Q: The target is TsaE, a tRNA threonylcarbamoyladenosine biosynthesis protein: MKRSLEIICASPAETARVGATLADWLRDGDVVLLHGDLGAGKTTLAKGIAAALQVDGVVSSPSFALVNEYETGLAAAATRLLHLDLFRLAGDDDLASIGFDELAAATDAVALIEWPERANAMLPDRYVLIELSIVGSHQRQLRITPVPADDGWATRIEDLFARFDPSSTQRP

The starting design is a nanobody: QVQLVESGGALVQPGGSLRLSCAASGFTSPISKARWYRQAPGKEREWVAGMFLKTGKISYEDSVKGRFTISRDDARNTVYLQMNSLKPEDTAVYYCNVYAGRKYWGQGTQVTVSS

Predicted starting complex, target first:
Amino acid sequence: MKRSLEIICASPAETARVGATLADWLRDGDVVLLHGDLGAGKTTLAKGIAAALQVDGVVSSPSFALVNEYETGLAAAATRLLHLDLFRLAGDDDLASIGFDELAAATDAVALIEWPERANAMLPDRYVLIELSIVGSHQRQLRITPVPADDGWATRIEDLFARFDPSSTQRP
Amino acid sequence: QVQLVESGGALVQPGGSLRLSCAASGFTSPISKARWYRQAPGKEREWVAGMFLKTGKISYEDSVKGRFTISRDDARNTVYLQMNSLKPEDTAVYYCNVYAGRKYWGQGTQVTVSS
């Protein structure tokens, strides 16, 4: 059974607000998969999450380094933020060399994984999949799918977004 | 062996003061941040105050700003929470939380503010 939420964002600011809303809910051990083509807004969404977790400094895709680790703010529920970009990985041996199993299973961090299809067989059992699509010159569609769908995890995310309006401007 | 021990919780009257201590021992990794949380009966545990130990940056939850002060004594490896102008709504078990390569929790100390 598929239980997905769809949100249309008209700007990078709206995409970042989706990330910030999700971050209010994220806890240590949670994994977020960011799937989408180049320019679809994965890093913008990651910046929204990071800002809500009070990460200091610039959040960027970890390109060649494959993994960036950030300390979160004093009020944030998550202890650390791990941002993985698997775009450059060629296979399972590369995933093992960076310790992917340990990073994705970290109990003291939230993990954001860009290009998660490069790690399909090694993905954890529980995650939130966010699929980003370009649907207009400034419009992006975000499809949020909690996995597994019949878990209390899925209900919590649905409740979180039940009254969400990405066009509503609230001060950060 | 790693230990976090909170102490200093007591029964006090409204308007009173307490100082909580969180004594850290047995850590092999440096503590990078220290935080105080509290949990009132029937409520979720909530963040109260925190400190980044390398920079000294401090932050407080809004309801305690101006009344509570977090501080540290590096020689004793101890973090403090000075609580002034205490109110009945400050009644809770107070917990120390630190991050030092991983997160650790203390066992908690009871603070009761009552006439």

With each chain numbered sequentially, how does it sit?

A: All structures and binding effects here are computed predictions, not measurements. The nanobody grips the target's Glu71 to Arg80 stretch, mostly a loop. Its Lys33, Arg35, Trp47 and Phe52 surround target Leu74, the first three also hydrogen-bonding to the loop's backbone. Its Ser32 hydrogen-bonds to target Glu71, and Tyr99 lies against target Thr79 and Arg80.

Q: Take Met51Asp + Lys103Ser. Met51, in CDR2, grazes target Leu74, and Lys103, in CDR3, forms a salt bridge with target Asp28. If these were the only differences, would binding remain the same?

A: No, it is predicted to decrease, and the mutant cannot be placed reliably. Losing the salt bridge or adding a charge near the leucine could be responsible, but the pair cannot tell us which.

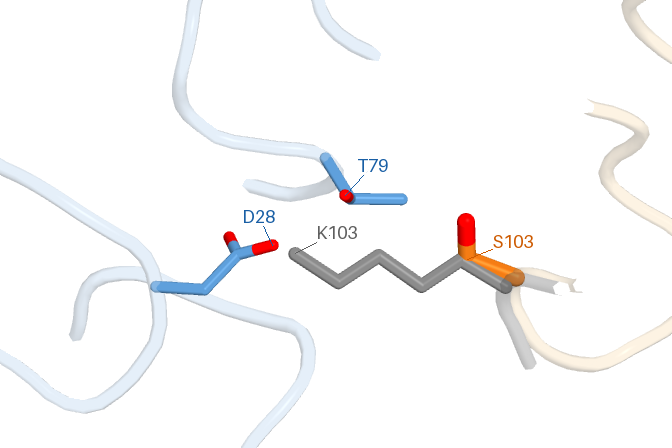
Lys103Ser overlaid on the earlier pose near target Asp28 and Thr79, with the old side chain gray, the new orange and target residues blue. Each close-up shows one of several predicted models, with close polar atoms joined by dashes; some don't hold up in repeat predictions, and the text doesn't count them.

Q: Phe52, in CDR2, rests against target Glu71, Gly73 and Leu74, and Lys103 pairs with Asp28. How is the thermodynamic favourability of binding affected by Phe52Ser + Lys103Ser?

A: It goes up greatly in the prediction, making this the current lead. Ser52 only brushes target Leu74, while Ser103 hydrogen-bonds to Thr79 and leans on Arg80. The nanobody's Lys33 loses its hydrogen bonds to target Thr72 and Thr79, but Arg35 gains bonds to Thr72 and the Gly73 backbone. Smaller side chains may let the loop settle differently, and the Asp28 salt bridge appears dispensable.

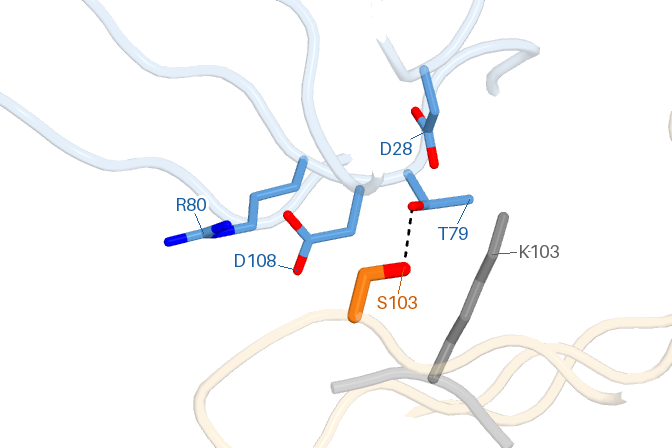
Lys103Ser with target Asp28, Thr79, Arg80 and Asp108.

Q: Gly101, in CDR3, just reaches target Glu69, and Ser103 meets Thr79 and Arg80. Is Gly101Asn + Ser103Arg harmful or helpful?

A: Very harmful, apparently, with no dependable binding mode predicted. Arginine at 103 would replace a compact hydroxyl with a long cation beside target Arg80, a plausible cause, though Asn101 may contribute.

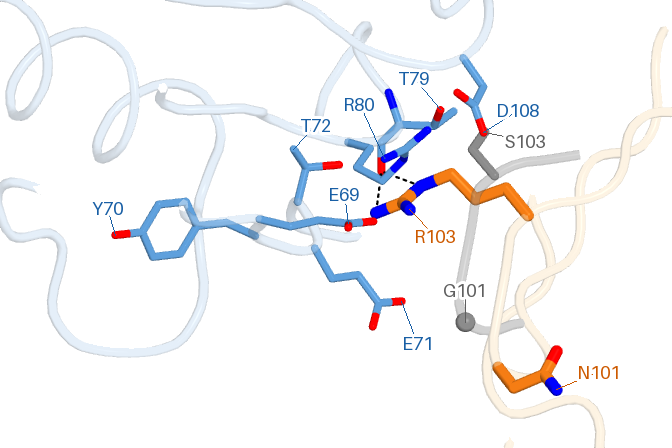
Ser103Arg and Gly101Asn with target Glu69, Thr79, Arg80 and their neighbours.

Q: Arg35, in CDR1, hydrogen-bonds to target Thr72 and Gly73 and touches Leu74 and Thr79. Tyr99, in CDR3, lies against target Glu71 and Arg80. Can you tell me whether Arg35His + Tyr99Arg improves or worsens binding?

A: It worsens predicted binding sharply, leaving the placement uncertain. Histidine probably lacks the reach for those hydrogen bonds, and Arg99 would swap an aromatic face for a like charge near target Arg80.

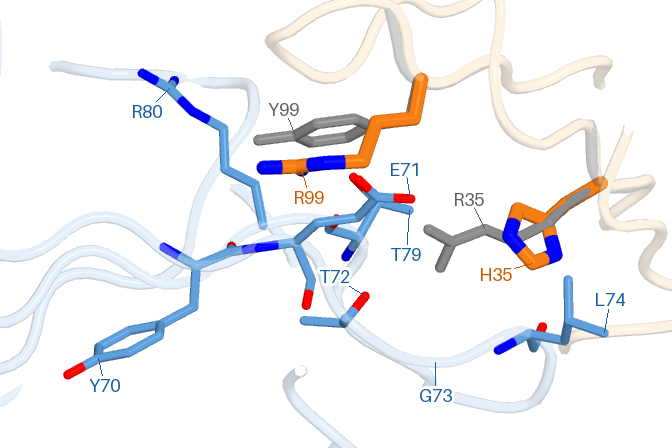
Arg35His and Tyr99Arg overlaid on the earlier pose, with target Tyr70 to Leu74, Thr79 and Arg80.

Q: Ser59, in CDR2, skims target Leu74. Arg102, in CDR3, forms a salt bridge with target Asp108 but sits near the like-charged Arg80. Does Ser59Val + Arg102Lys bind less well than the current lead?

A: Yes, less well, by prediction. Val59 makes fuller contact with target Leu74, but Lys102 hardly reaches Asp108 or Arg80. Nanobody Ser32 also loses its bond to target Glu71, though Lys33 regains one to the Thr72 backbone. The polar losses may outweigh the hydrophobic gain.

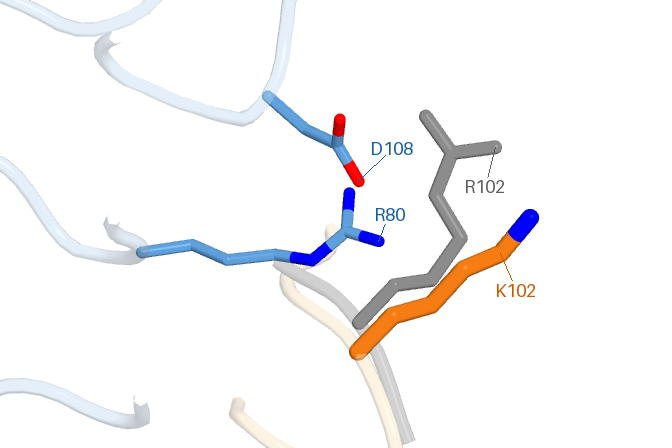
Arg102Lys with target Arg80 and Asp108.

Q: Ser52 and Gly101 lightly touch target Leu74 and Glu69, respectively. With only Ser52Arg + Gly101Lys, would binding remain the same?

A: No, it is expected to fall steeply, and no convincing complex emerges. Arginine may crowd the target loop at 52, although the lysine's share is unknown.

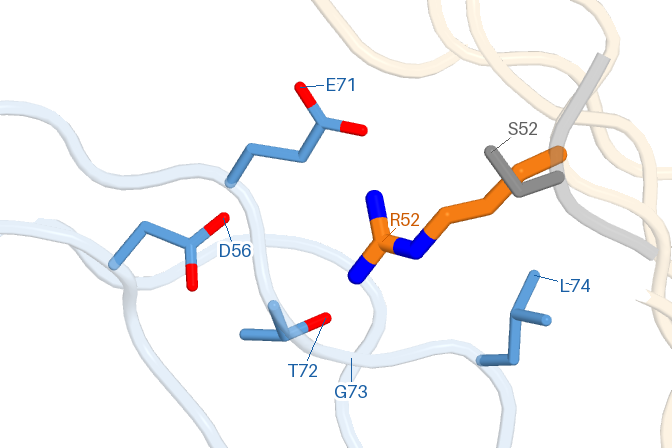
Ser52Arg with target Asp56 and Glu71 to Leu74.

Q: Ser29, in CDR1, has no steady target contact, and Ser52 borders target Leu74. How does Ser29Phe + Ser52Tyr affect the favourability of binding?

A: The computed favourability goes far down, with no settled arrangement. Tyrosine restores a ring like the one the lead shed, which may obstruct the loop's new seating. The contacts say nothing about Phe29.

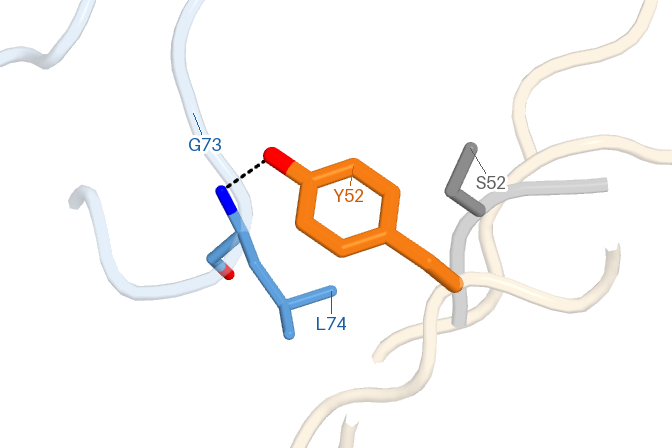
Ser52Tyr with target Gly73 and Leu74.

Q: Ser52 is beside target Leu74, and Ser103 bonds to Thr79. Is Ser52Asn + Ser103Lys harmful or helpful?

A: Very harmful, the prediction suggests, and the docking becomes unreliable. The starting lysine returns, giving up the hydroxyl that bonds to target Thr79. Even asparagine may be too large at 52, but it is not tested alone.

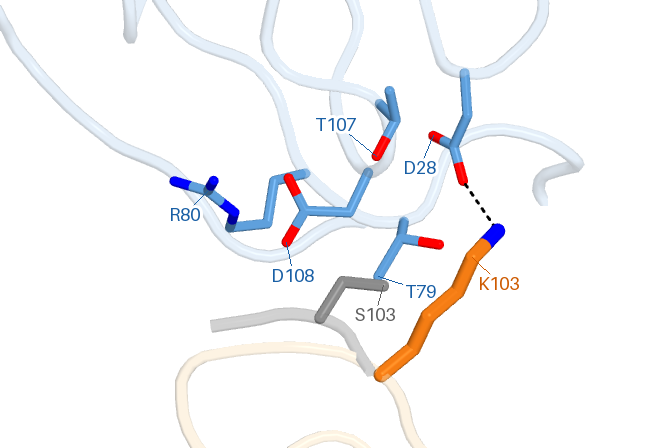
Ser103Lys with target Asp28, Thr79, Arg80, Thr107 and Asp108.

Q: Gly50, in CDR2, grazes target Leu74, and Asn97, in CDR3, touches Thr79. Does Gly50Leu + Asn97Met improve or worsen binding?

A: It worsens modelled binding greatly, with no trustworthy fit. Having no side chain, Gly50 may leave room for the target's leucine, room that Leu50 would fill. Met97 also adds length near target Thr79.

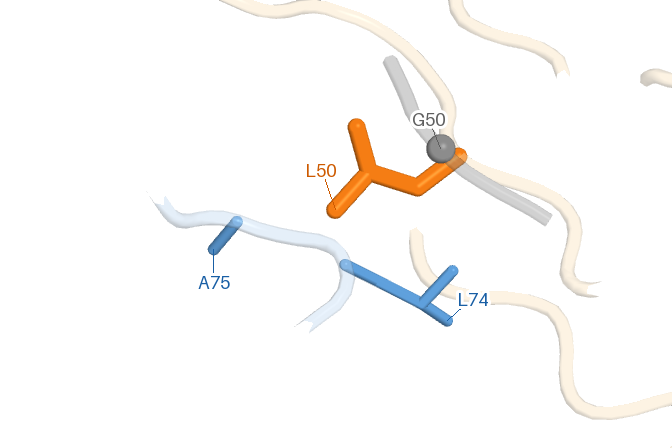
Gly50Leu with target Leu74 and Ala75.

Q: Arg35 bonds to the target loop, and Ser59 skims its Leu74. Does Arg35Trp + Ser59Tyr bind less well than the current lead?

A: Yes, far less well in the model, which cannot position it with confidence. Tryptophan is unlikely to reproduce arginine's several hydrogen bonds, and two new rings could crowd target Leu74.

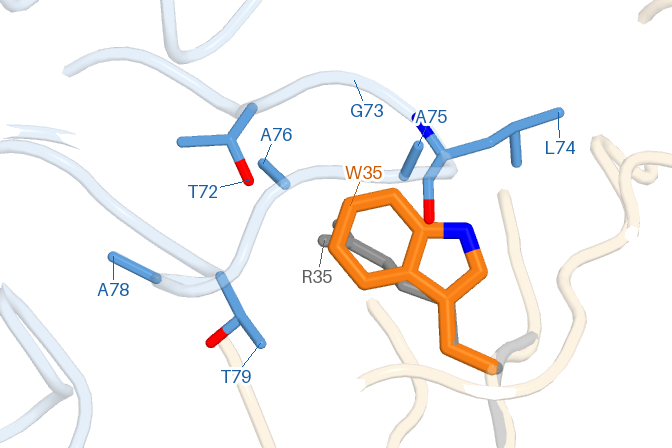
Arg35Trp overlaid on the earlier pose, with target Thr72 to Ala76, Ala78 and Thr79.

Q: In CDR2, Met51 brushes target Leu74 and Lys57 rests against it. With only Met51Asp + Lys57Glu, would binding remain the same?

A: No, it is predicted to increase, so this becomes the current lead. Both positions keep much the same contact with Leu74, and the gains lie elsewhere. Nanobody Lys54 forms a salt bridge with target Glu71, Lys33 bonds to the Thr72 backbone, and Trp105 meets Asp28. The added negative charge may reposition CDR2. Asp51 also appeared in the first mutant, so its effect seems to depend on its company.

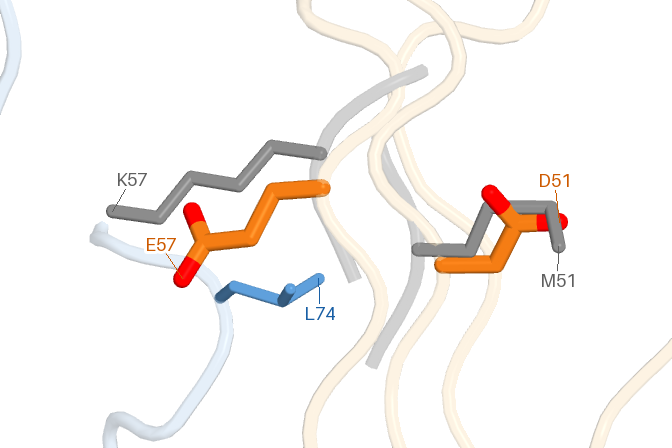
Lys57Glu and Met51Asp with target Leu74.

Q: Lys33, in CDR1, now forms a salt bridge with target Glu71, bonds to the Thr72 backbone and touches Gly73 and Leu74. Gly101 just reaches target Glu69. How does Lys33Gln + Gly101Arg affect the favourability of binding?

A: It goes up, as computed, and the current lead takes both changes. Gln33 hydrogen-bonds to target Glu71 and the backbone of Thr72 and Leu74. An amide can both donate and accept hydrogen bonds, which may suit this loop. Arg101 makes no steady contact, so glutamine is the likelier contributor, though unproven. Position 101 can evidently hold a large residue here.

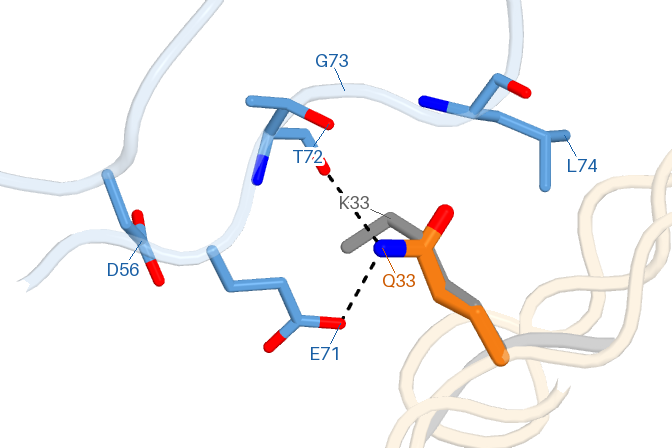
Lys33Gln with target Asp56 and Glu71 to Leu74.

Q: Ser32, in CDR1, hydrogen-bonds to target Glu71, and Arg35 to Thr72 and Gly73. Is Ser32Arg + Arg35Gly harmful or helpful?

A: Very harmful, apparently, as no credible complex is predicted. Glycine removes all of Arg35's side-chain contacts, and any attraction between Arg32 and target Glu71 seems not to compensate.

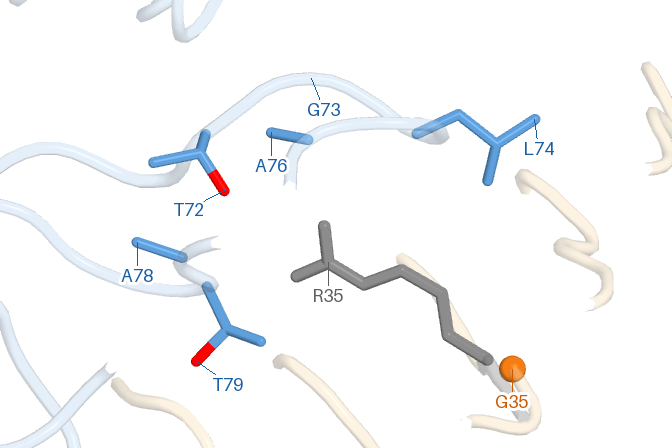
Arg35Gly overlaid on the earlier pose, with target Thr72 to Leu74, Ala76, Ala78 and Thr79.

Q: Ser32 bonds to target Glu71, and Asn97 lies against Thr79. Does Ser32His + Asn97Glu improve or worsen binding?

A: It worsens predicted binding badly, leaving the orientation in doubt. Histidine may not fit where the hydroxyl does, and Glu97 could bury a charge against target Thr79.

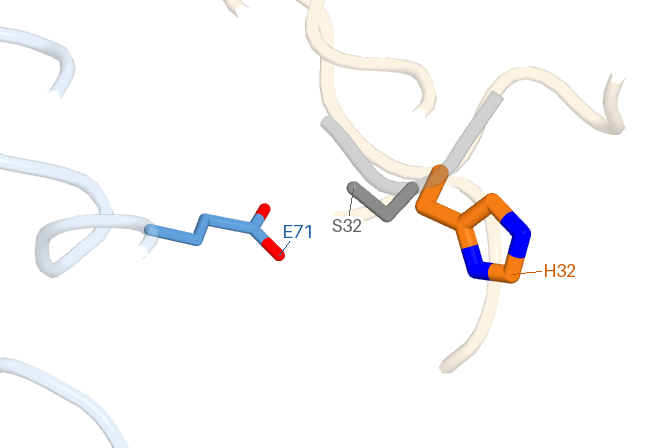
Ser32His overlaid on the earlier pose, with target Glu71.

Q: Asp51 grazes target Leu74, and Ser103 meets Thr79 and Arg80. Does Asp51Met + Ser103Tyr bind less well than the current lead?

A: Yes, much less well by prediction, with no reliable placement. Tyrosine has a hydroxyl, but probably holds it too far out to replace serine's. Restoring Met51 may also cost something.

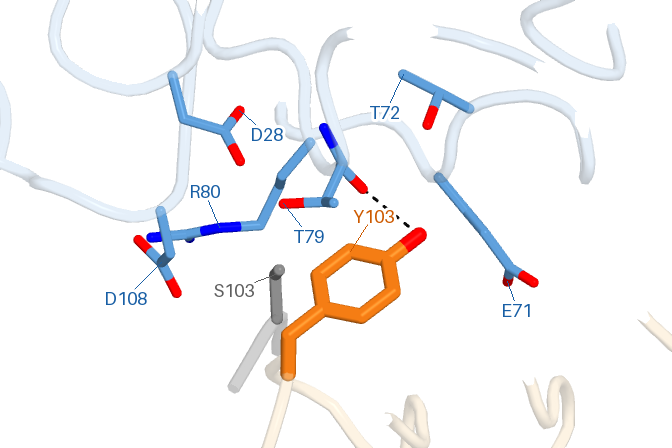
Ser103Tyr with target Asp28, Thr79, Arg80 and their neighbours.

Q: Gly50 skims target Leu74, and Ser52 now rests against it. With only Gly50Arg + Ser52Tyr, would binding remain the same?

A: No, it is expected to drop sharply, and the fit is unresolved. Both changes add bulk where the target's leucine sits, so crowding is a reasonable inference.

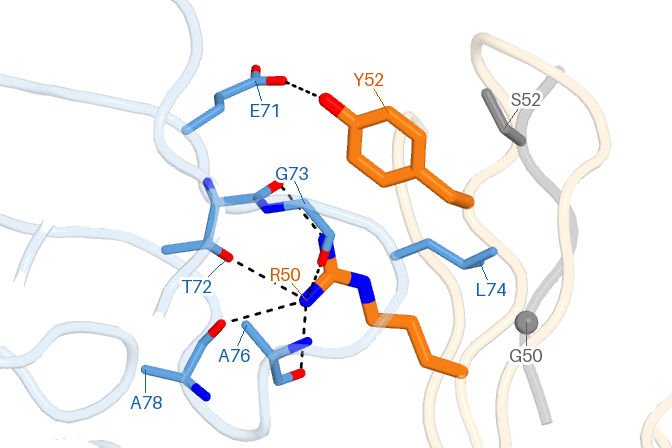
Gly50Arg and Ser52Tyr with target Glu71 to Leu74, Ala76 and Ala78.

Q: Gly50 borders target Leu74, and Tyr99 lies against Glu71 and Arg80. How does Gly50Ala + Tyr99Val affect the favourability of binding?

A: The modelled favourability goes far down, without a dependable complex. Valine probably cannot span those two target residues as the ring does. Even a methyl at 50 might intrude, but the effects are not separated.

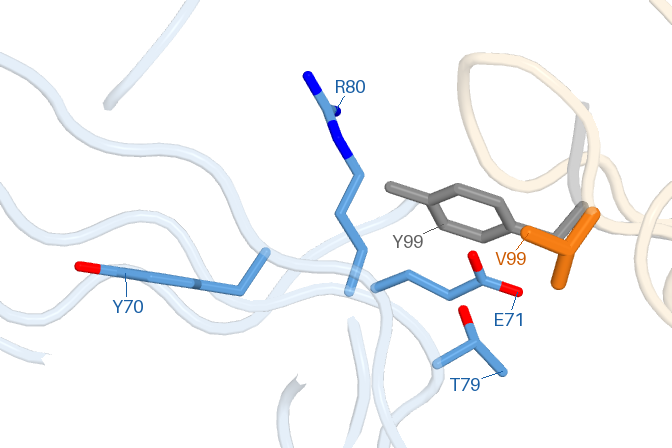
Tyr99Val overlaid on the earlier pose, with target Tyr70, Glu71, Thr79 and Arg80.

Q: Which design comes out best?

A: The one carrying Lys33Gln + Met51Asp + Phe52Ser + Lys57Glu + Gly101Arg + Lys103Ser: QVQLVESGGALVQPGGSLRLSCAASGFTSPISQARWYRQAPGKEREWVAGDSLKTGEISYEDSVKGRFTISRDDARNTVYLQMNSLKPEDTAVYYCNVYARRSYWGQGTQVTVSS

It is predicted to bind far better than the start, with a confidently modelled interface.

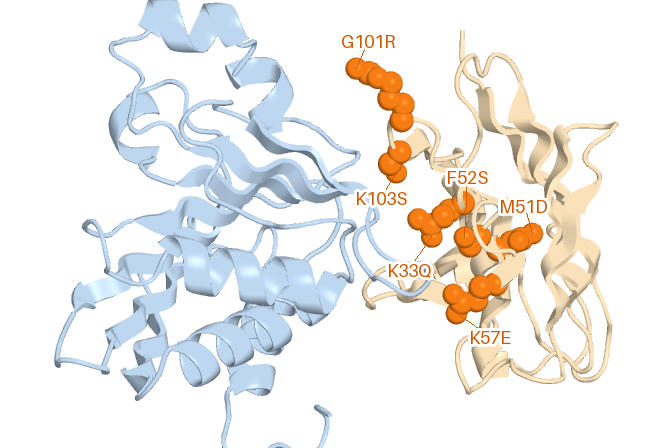
The whole final complex, with the target pale blue, the nanobody pale orange and side chains that differ from the start as orange spheres.

Q: What does this target want from a binder?

A: The predictions favor hydrogen bonding along its Glu71 to Arg80 stretch, with room for Leu74. On the nanobody, Ser32 and Gln33 engage target Glu71, while Gln33 and Arg35 bond to the loop's backbone. Trp47, Ser52 and Glu57 flank target Leu74, with Gly50 leaving space. Asn97 and Ser103 offer compact polar groups to target Thr79, and Tyr99 gives Glu71 and Arg80 an aromatic face.

The framework contributes too: Tyr37 bonds to the target's Ala76 backbone, Arg45's backbone to Arg27, and Trp105 to Asp28, while Glu44 forms a salt bridge with Arg156. In CDR2, Lys54 ends up paired with target Asp56.

The predictions disfavor enlarging nanobody positions 32, 50, 52, 97 or 103, and replacing Arg35 or Tyr99. Because every mutant carries two changes, these preferences are inferences from recurring patterns.